Biochemist: We have two chains to discuss, a target and a designed minibinder.
Target, a zinc ribbon domain-containing protein from Eubacteriales: MKFIARKPVVRTEVYRKYGFTYVEHKPCYCPRCNHVLNAGPNFQPKYCSECGQKIDFSEVKWEEEKILEHAGRRLANE
Binder, starting design: GPGALTKEDVEIGAEIFRELLKEGLSTAEIVKIFKKKFRENVKEVKKTFSKQELRSYKRDFKRLLKLILKKVS

Backbone model:
Amino acid sequence: MKFIARKPVVRTEVYRKYGFTYVEHKPCYCPRCNHVLNAGPNFQPKYCSECGQKIDFSEVKWEEEKILEHAGRRLANE
Amino acid sequence: GPGALTKEDVEIGAEIFRELLKEGLSTAEIVKIFKKKFRENVKEVKKTFSKQELRSYKRDFKRLLKLILKKVS
Repeated sequence: MKFIARKPVVRTEVYRKYGFTYVEHKPCYCPRCNHVLNAGPNFQPKYCSECGQKIDFSEVKWEEEKILEHAGRRLANE
Repeated sequence: GPGALTKEDVEIGAEIFRELLKEGLSTAEIVKIFKKKFRENVKEVKKTFSKQELRSYKRDFKRLLKLILKKVS
């Protein structure tokens, strides 16, 4: 039932920041519809914007992005 | 949130910029490369960034370029 709060699904993902730094981050996804949640330490939406599922962020560990390597040194050579 | 501009991002970007200057590229050519790579990068990240995060990311990239240019001038 979407009015009963559910915890988000947190995944560990890597993206290339600005095209030159590989970083690891932990985005939150809606447990009902799997849409990405616009959530962070300073803002936690009460509801999924796509399906209306109420979200309980109380147990989420808000970690900073982790730099894995500087792919950016290769920007000009590629 | 993901993609938020940090001081380290500016330091890394400035390092890359300086390396390209040493290779003989002009400031204008380097800015063009940064913008082209960022446009391609936006296509990659939009599958995991929310609409609001993507909007902030694009805004932060403009600021990143300004800060890099200030740091390397």
Where do they meet?

Structural biologist: On the target, the site centers on the strand residues from E13 to T21, with Y18 and F20 prominent, flanked by I67, H70 and L75. The binder has three helices. Helix 1 lies over F20, I67 and L75, helix 2 runs from L75 toward Y15, and helix 3 covers Y18. The binder's first loop also touches the site. Structures and outcomes alike are computed, with binding judged by a model's view of the interface; nothing here is measured.

Biochemist: So the starting design is our first incumbent. Take the binder's D9, in helix 1, and make it Q. What happens?

Structural biologist: Predicted binding is improved, so Q9 is carried forward. D9 packs on the target's K17 and Y18 and forms a salt bridge with K17. Q9 gives up that salt bridge but packs on Y18, T21 and I67 and hydrogen-bonds to T21. Nearby, I12 also gains T21 and I67. Glutamine's longer, uncharged side chain may simply reach more of the surface in this setting.

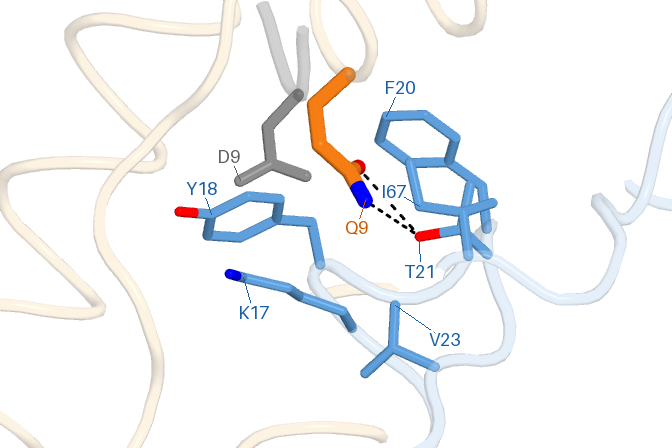
D to Q at position 9, with the old side chain in gray, the new one in orange and target residues K17, Y18, F20, T21, V23 and I67 in blue. Here and below, any dashes link polar atoms that lie close in one sampled model; the discussion ignores those that don't recur across predictions.

Biochemist: Next, L to Y at position 5, in the loop before helix 1.

Structural biologist: This mutant is predicted to bind more weakly, and the incumbent stays. L5 packs on the target's Y18. Y5 still does, and its backbone adds a hydrogen bond to Y18. Elsewhere, G3 loses its backbone hydrogen bond to E65, and Q9 loses T21. The bulkier tyrosine possibly disturbs its neighbors.

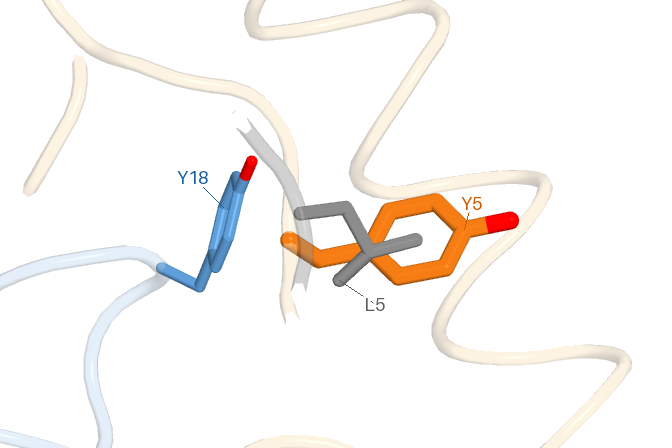
L to Y at position 5, beside target residue Y18.

Biochemist: Now two edits together: L to Y at position 25, in the loop after helix 1, and K to P at position 37, in helix 2.

Structural biologist: Predicted binding is improved, and both edits are kept. L25 has no steady target contact, while Y25 packs on the target's A76. K37 packs on L75 and E78 and forms a salt bridge with E78; P37 keeps only L75. The larger aromatic side chain at 25 may help by covering A76, but the edits arrive as a pair, so neither can be given the credit.

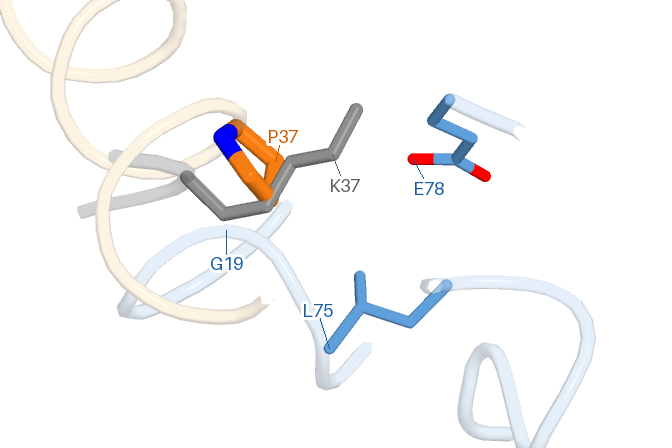
K to P at position 37, with target residues G19, L75 and E78.

Biochemist: And L to P at position 20, within helix 1?

Structural biologist: It is predicted to bind more weakly, so L20 remains. L20 packs on the target's R73, and P20 has no steady contact. The loss spreads: Y25 and I33 both come off A76, and F34 comes off L75. Proline fits poorly inside a helix, which probably explains why neighboring contacts suffer too.

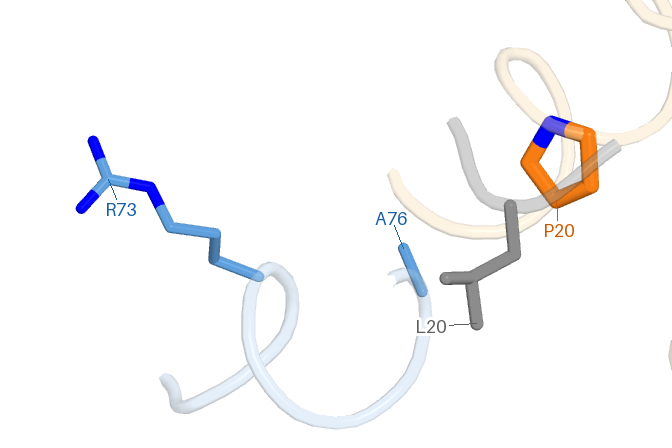
L to P at position 20, with target residues R73 and A76.

Biochemist: Back to position 9. What does Q to D do in the current incumbent?

Structural biologist: Predicted binding is reduced, and Q9 stays. D9 regains the salt bridge with the target's K17 and still packs on K17 and Y18. The backbones of G3 and L5 even pick up hydrogen bonds, though G3 loses the one to K17. The contacts don't explain the drop. Evidently, one more salt bridge doesn't guarantee a better prediction.

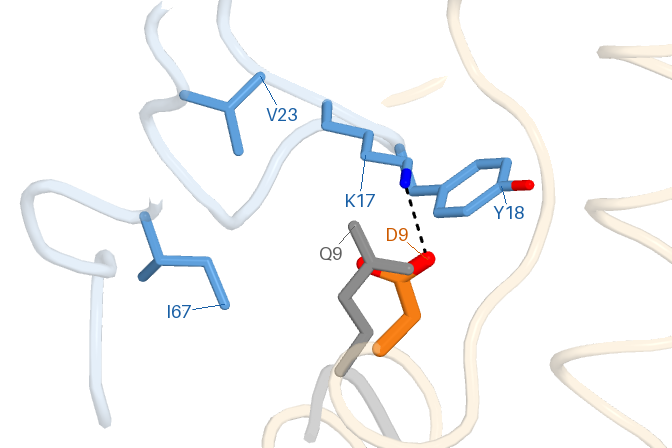
Q to D at position 9, with target residues K17, Y18, V23 and I67.

Biochemist: Position 41, in helix 2: N to S.

Structural biologist: Predicted binding is essentially unchanged, and the incumbent keeps N41. That side chain hydrogen-bonds to the backbone of the target's R16 and packs on G19. The shorter S41 only grazes R16, Y18 and G19. Meanwhile P37 gains G19 and V45 gains Y15, while A4 loses its backbone hydrogen bond to K17 and E53 leaves N38. Perhaps the gains and losses cancel.

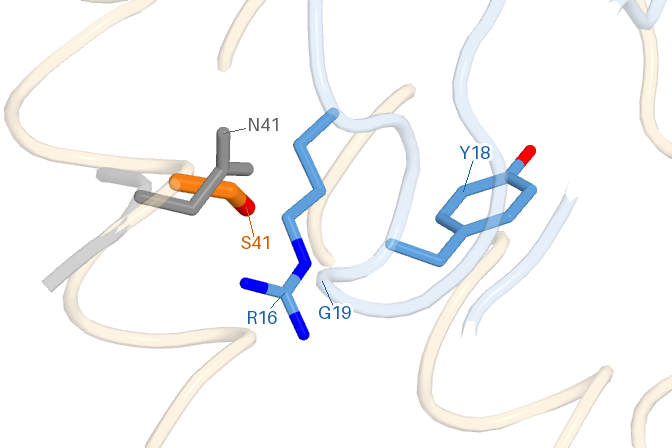
N to S at position 41, with target residues R16, Y18 and G19.

Biochemist: Another pair: I to S at position 16, in helix 1, and F to M at position 61, in helix 3.

Structural biologist: Predicted binding is greatly reduced, and neither edit is kept. In the incumbent, I16 packs on the target's F20 and G72, and F61 packs on Y18. In this mutant the model can't place either new side chain against the target with any confidence. Serine is small and polar, a likely poor match for F20, but the pair doesn't show how much each edit costs.

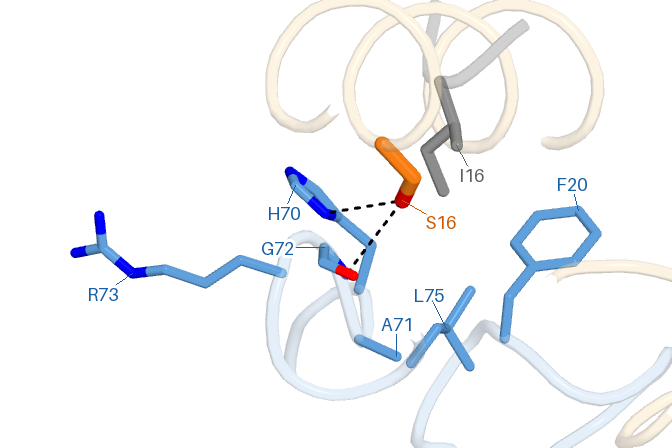
I to S at position 16, with target residues F20, H70, A71, G72, R73 and L75.

Biochemist: Then L to V at position 5, with L to M at position 64 in helix 3.

Structural biologist: This pair is predicted to bind more weakly, and the incumbent holds. L5 packs on the target's Y18, whereas V5 makes only slight contact. M64 keeps L64's packing on Y18 and F20. G3 and A4 lose backbone hydrogen bonds to E65 and K17, while K36 gains one to the backbone of E78. Valine's smaller side chain may leave Y18 less covered, though the edits weren't separated.

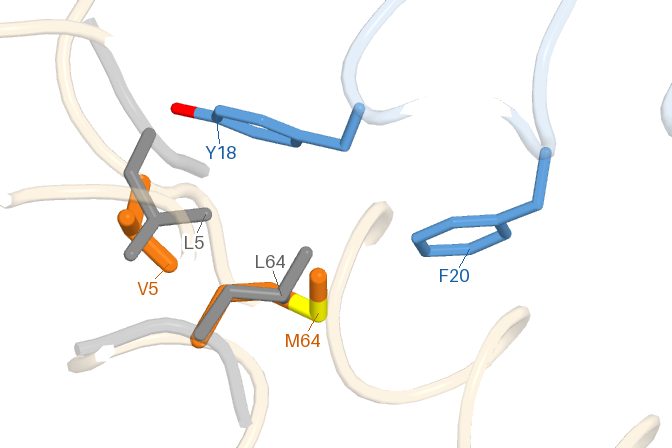
L to M at position 64 and L to V at position 5, with target residues Y18 and F20.

Biochemist: Let me combine three: Q to D at position 9, N to S at position 41, and K to R at position 47, the last two in helix 2.

Structural biologist: Predicted binding is improved, and all three go into the new incumbent. D9 restores the salt bridge with the target's K17. S41 now hydrogen-bonds to the backbone of R16, as N41 does. K47 has no steady contact, while R47 forms a salt bridge with E13, a hydrogen bond to Y29 and a backbone hydrogen bond to N38. In the previous incumbent, D9 alone lowers the prediction and S41 alone leaves it level. That points to R47, whose positive charge suits E13, but it may need the other two.

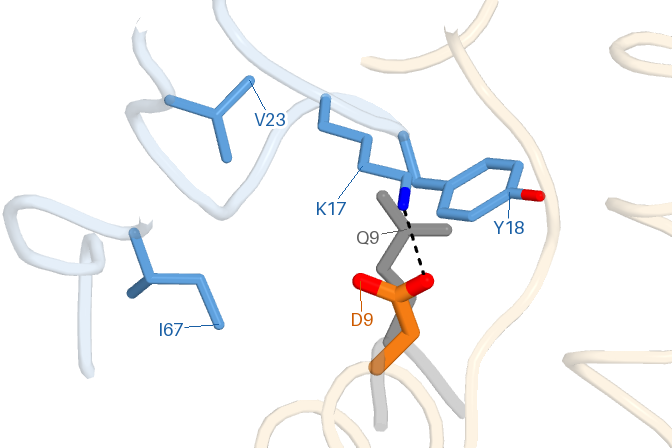
Q to D at position 9, with target residues K17, Y18, V23 and I67.

Biochemist: What about E to H at position 23, near the end of helix 1?

Structural biologist: It is predicted to bind more weakly, so E23 stays. E23 packs on the target's R73 and forms a salt bridge with it; H23 has no steady contact. E19 and L20 lose their contacts with R73 as well, and I12 loses I67. Histidine lacks glutamate's negative charge, which is the likely problem opposite an arginine.

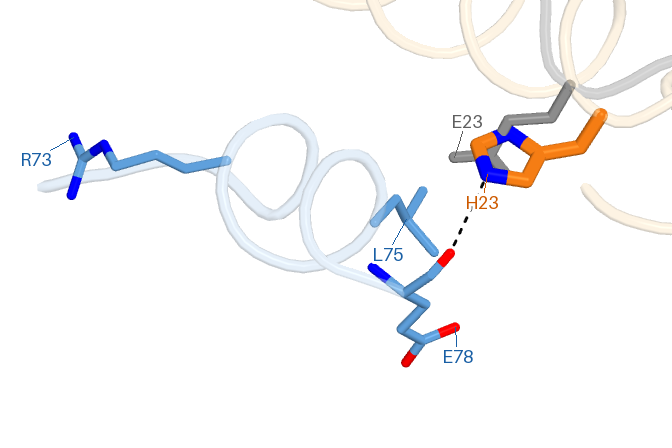
E to H at position 23, with target residues R73, L75 and E78.

Biochemist: Q to N at position 52, in helix 3?

Structural biologist: Predicted binding is unchanged, and the incumbent keeps Q52. That side chain only brushes the target's N42, and the shorter N52 doesn't touch the target steadily at all. There was probably little contact here to lose.

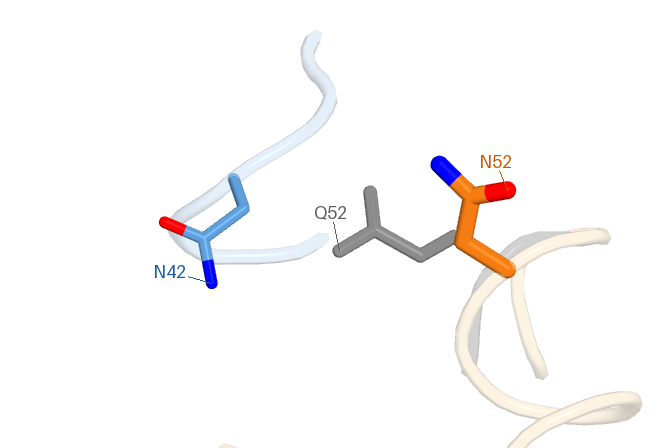
Q to N at position 52, with target residue N42.

Biochemist: Now L to F at position 5 together with F to H at position 34, in helix 2.

Structural biologist: The pair is predicted to bind far more weakly, and it is dropped. F5 still packs on the target's Y18, and H34 still packs on F20 and L75. Around them, G3 loses a backbone hydrogen bond to Y18, I16 loses L75, and E19 loses its bond to the backbone of R73. Histidine is more polar than phenylalanine and may suit F20 and L75 less well, but these contacts don't account for so large a fall.

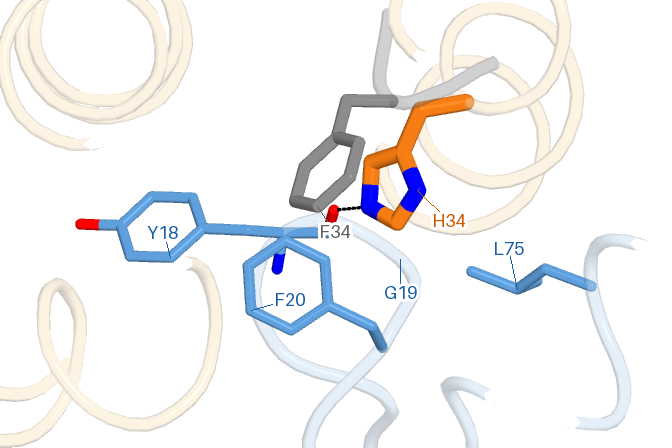
F to H at position 34, with target residues Y18, G19, F20 and L75.

Biochemist: Three more at once: Y to L at position 25, K to E at position 36 in helix 2, and Q to S at position 52.

Structural biologist: Predicted binding is greatly reduced, and none is kept. Y25 packs on the target's A76, but L25 makes no steady contact. K36 lightly touches E78 and Q52 lightly touches N42; their replacements touch neither. I12, E19 and L20 also lose contacts, with I67 and R73. Putting a negative charge at 36, near E78, is plausibly unfavorable, but the shares can't be separated.

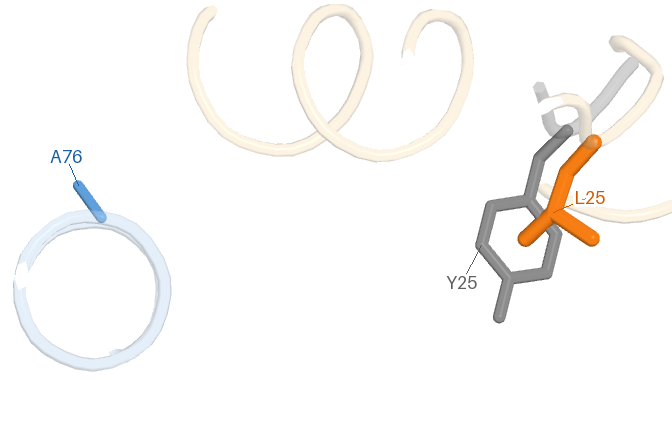
Y to L at position 25, with target residue A76.

Biochemist: E to L at position 19, in helix 1.

Structural biologist: This mutant is predicted to bind more weakly, and E19 remains. Its side chain hydrogen-bonds to the backbone of the target's R73, and L19 has no steady contact. L20 also leaves R73, I12 leaves I67 and I16 leaves L75. Leucine's nonpolar side chain can't make that hydrogen bond, a probable part of the cost.

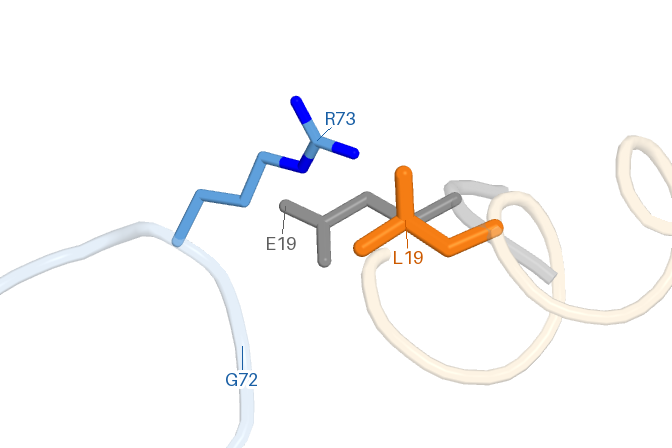
E to L at position 19, with target residues G72 and R73.

Biochemist: I to V at position 16, paired with E to Q at position 53 in helix 3?

Structural biologist: Predicted binding is about level, so the incumbent is not replaced. I16 packs on the target's F20, G72 and L75; V16 keeps G72 and L75. E53 and Q53 both make only faint contacts around A39. R47 loses its hydrogen bond to Y29, while P2 and F49 gain H25. Valine is smaller but still nonpolar, which may be why the pair is tolerated.

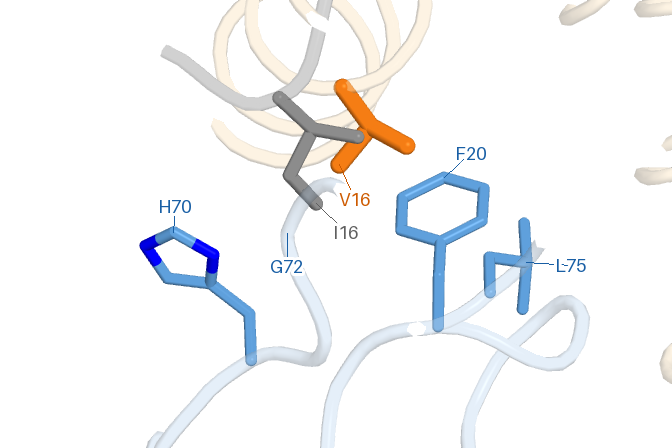
I to V at position 16, with target residues F20, H70, G72 and L75.

Biochemist: Next, E to D at position 8 in helix 1, E to Y at position 44 in helix 2, and L to F at position 64.

Structural biologist: Together they are predicted to bind far more weakly, and all three are discarded. E8 packs on the target's I67, which the shorter D8 doesn't reach. E44 packs on Y15 and hydrogen-bonds to the backbone of R16. Y44 gives up that bond but gains hydrogen bonds to E13 and H25. F64 still packs on Y18 and F20. With gains alongside losses, the contacts don't single out a cause.

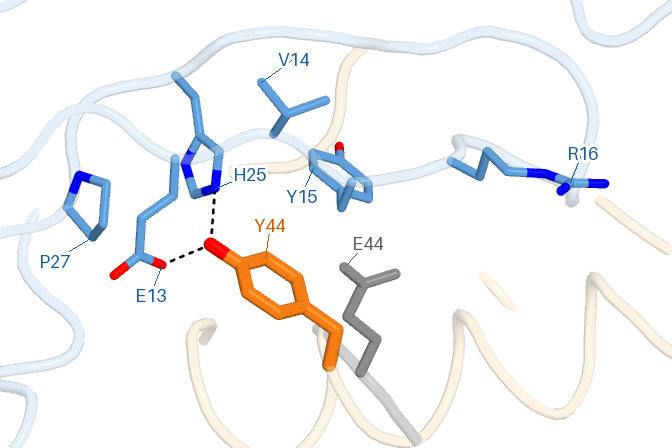
E to Y at position 44, with target residues E13, V14, Y15, R16, H25 and P27.

Biochemist: And I to V at position 12, in helix 1, with Y to F at position 57, in helix 3?

Structural biologist: Predicted binding is greatly reduced, and the incumbent stands. I12 packs on the target's F20, I67 and H70; V12 loses I67. Y57 packs on Y18 and hydrogen-bonds to its backbone. F57 packs on K17 and Y18 but lacks the hydroxyl group for that bond, a likely cost, though the pair can't be split.

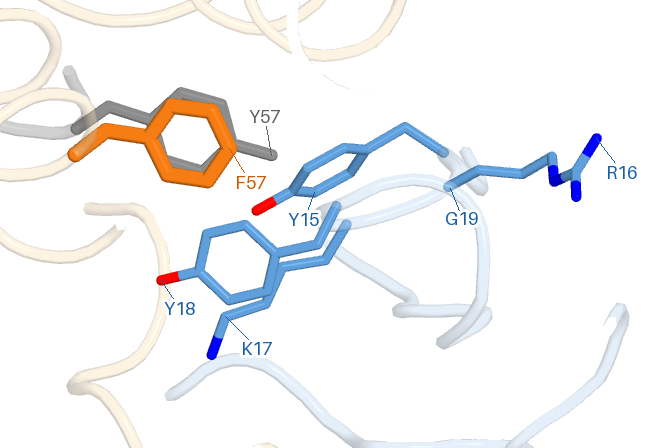
Y to F at position 57, with target residues Y15, R16, K17, Y18 and G19.

Biochemist: That is the last mutant. Which design finishes as the overall best?

Structural biologist: The incumbent from the D9, S41 and R47 combination, which also carries Y25 and P37. Position 9 has returned to its original aspartate. This design is predicted to bind far more tightly than the starting one, and the model places its interface with confidence.
Final design: GPGALTKEDVEIGAEIFRELLKEGYSTAEIVKIFKKPFRESVKEVKRTFSKQELRSYKRDFKRLLKLILKKVS

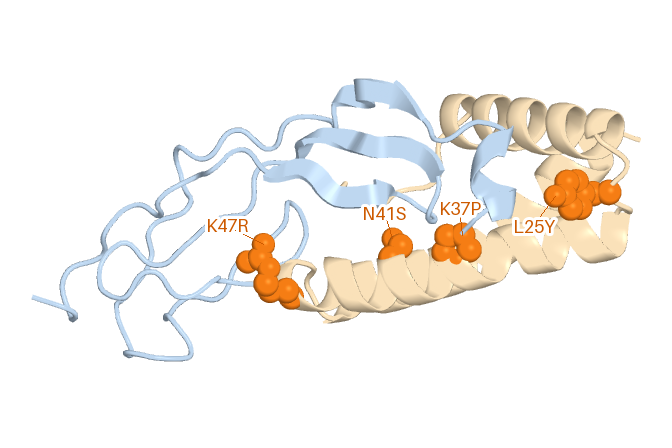
The whole final complex, with the target in pale blue, the binder in pale orange and the side chains that differ from the start as orange spheres.

Biochemist: So what does this target want from a binder?

Structural biologist: The predictions favor a nonpolar core over the target's Y18, F20 and L75, supplied by the binder's L5, I12, I16, F34, F61 and L64. Leucine is the best choice tried at 5: tyrosine alone lowers the prediction, and valine and phenylalanine each appear in losing pairs. At 16, valine is tolerated in its pair, while serine appears in one that fails badly.

Around that core, the predictions favor matched polar groups. Glutamates at 19 and 23 serve R73, and replacing either one alone costs predicted binding. Y57 and E44 hydrogen-bond to the backbones of Y18 and R16, though their replacements were tried only alongside other edits. R47 facing E13 looks valuable, but was never tested alone. Y25 over A76 also looks useful, with the same doubt.

Some positions are forgiving. Position 41 accepts N or S, and 52 accepts Q or N. At position 9, the better choice between D and Q depends on the rest of the binder.

What to avoid, on these predictions, is proline at 20 in helix 1, loss of the negative charge opposite R73 and, more tentatively, small polar side chains against F20. Nor should contacts simply be counted: some mutants gain hydrogen bonds or a salt bridge and are still predicted to bind more weakly.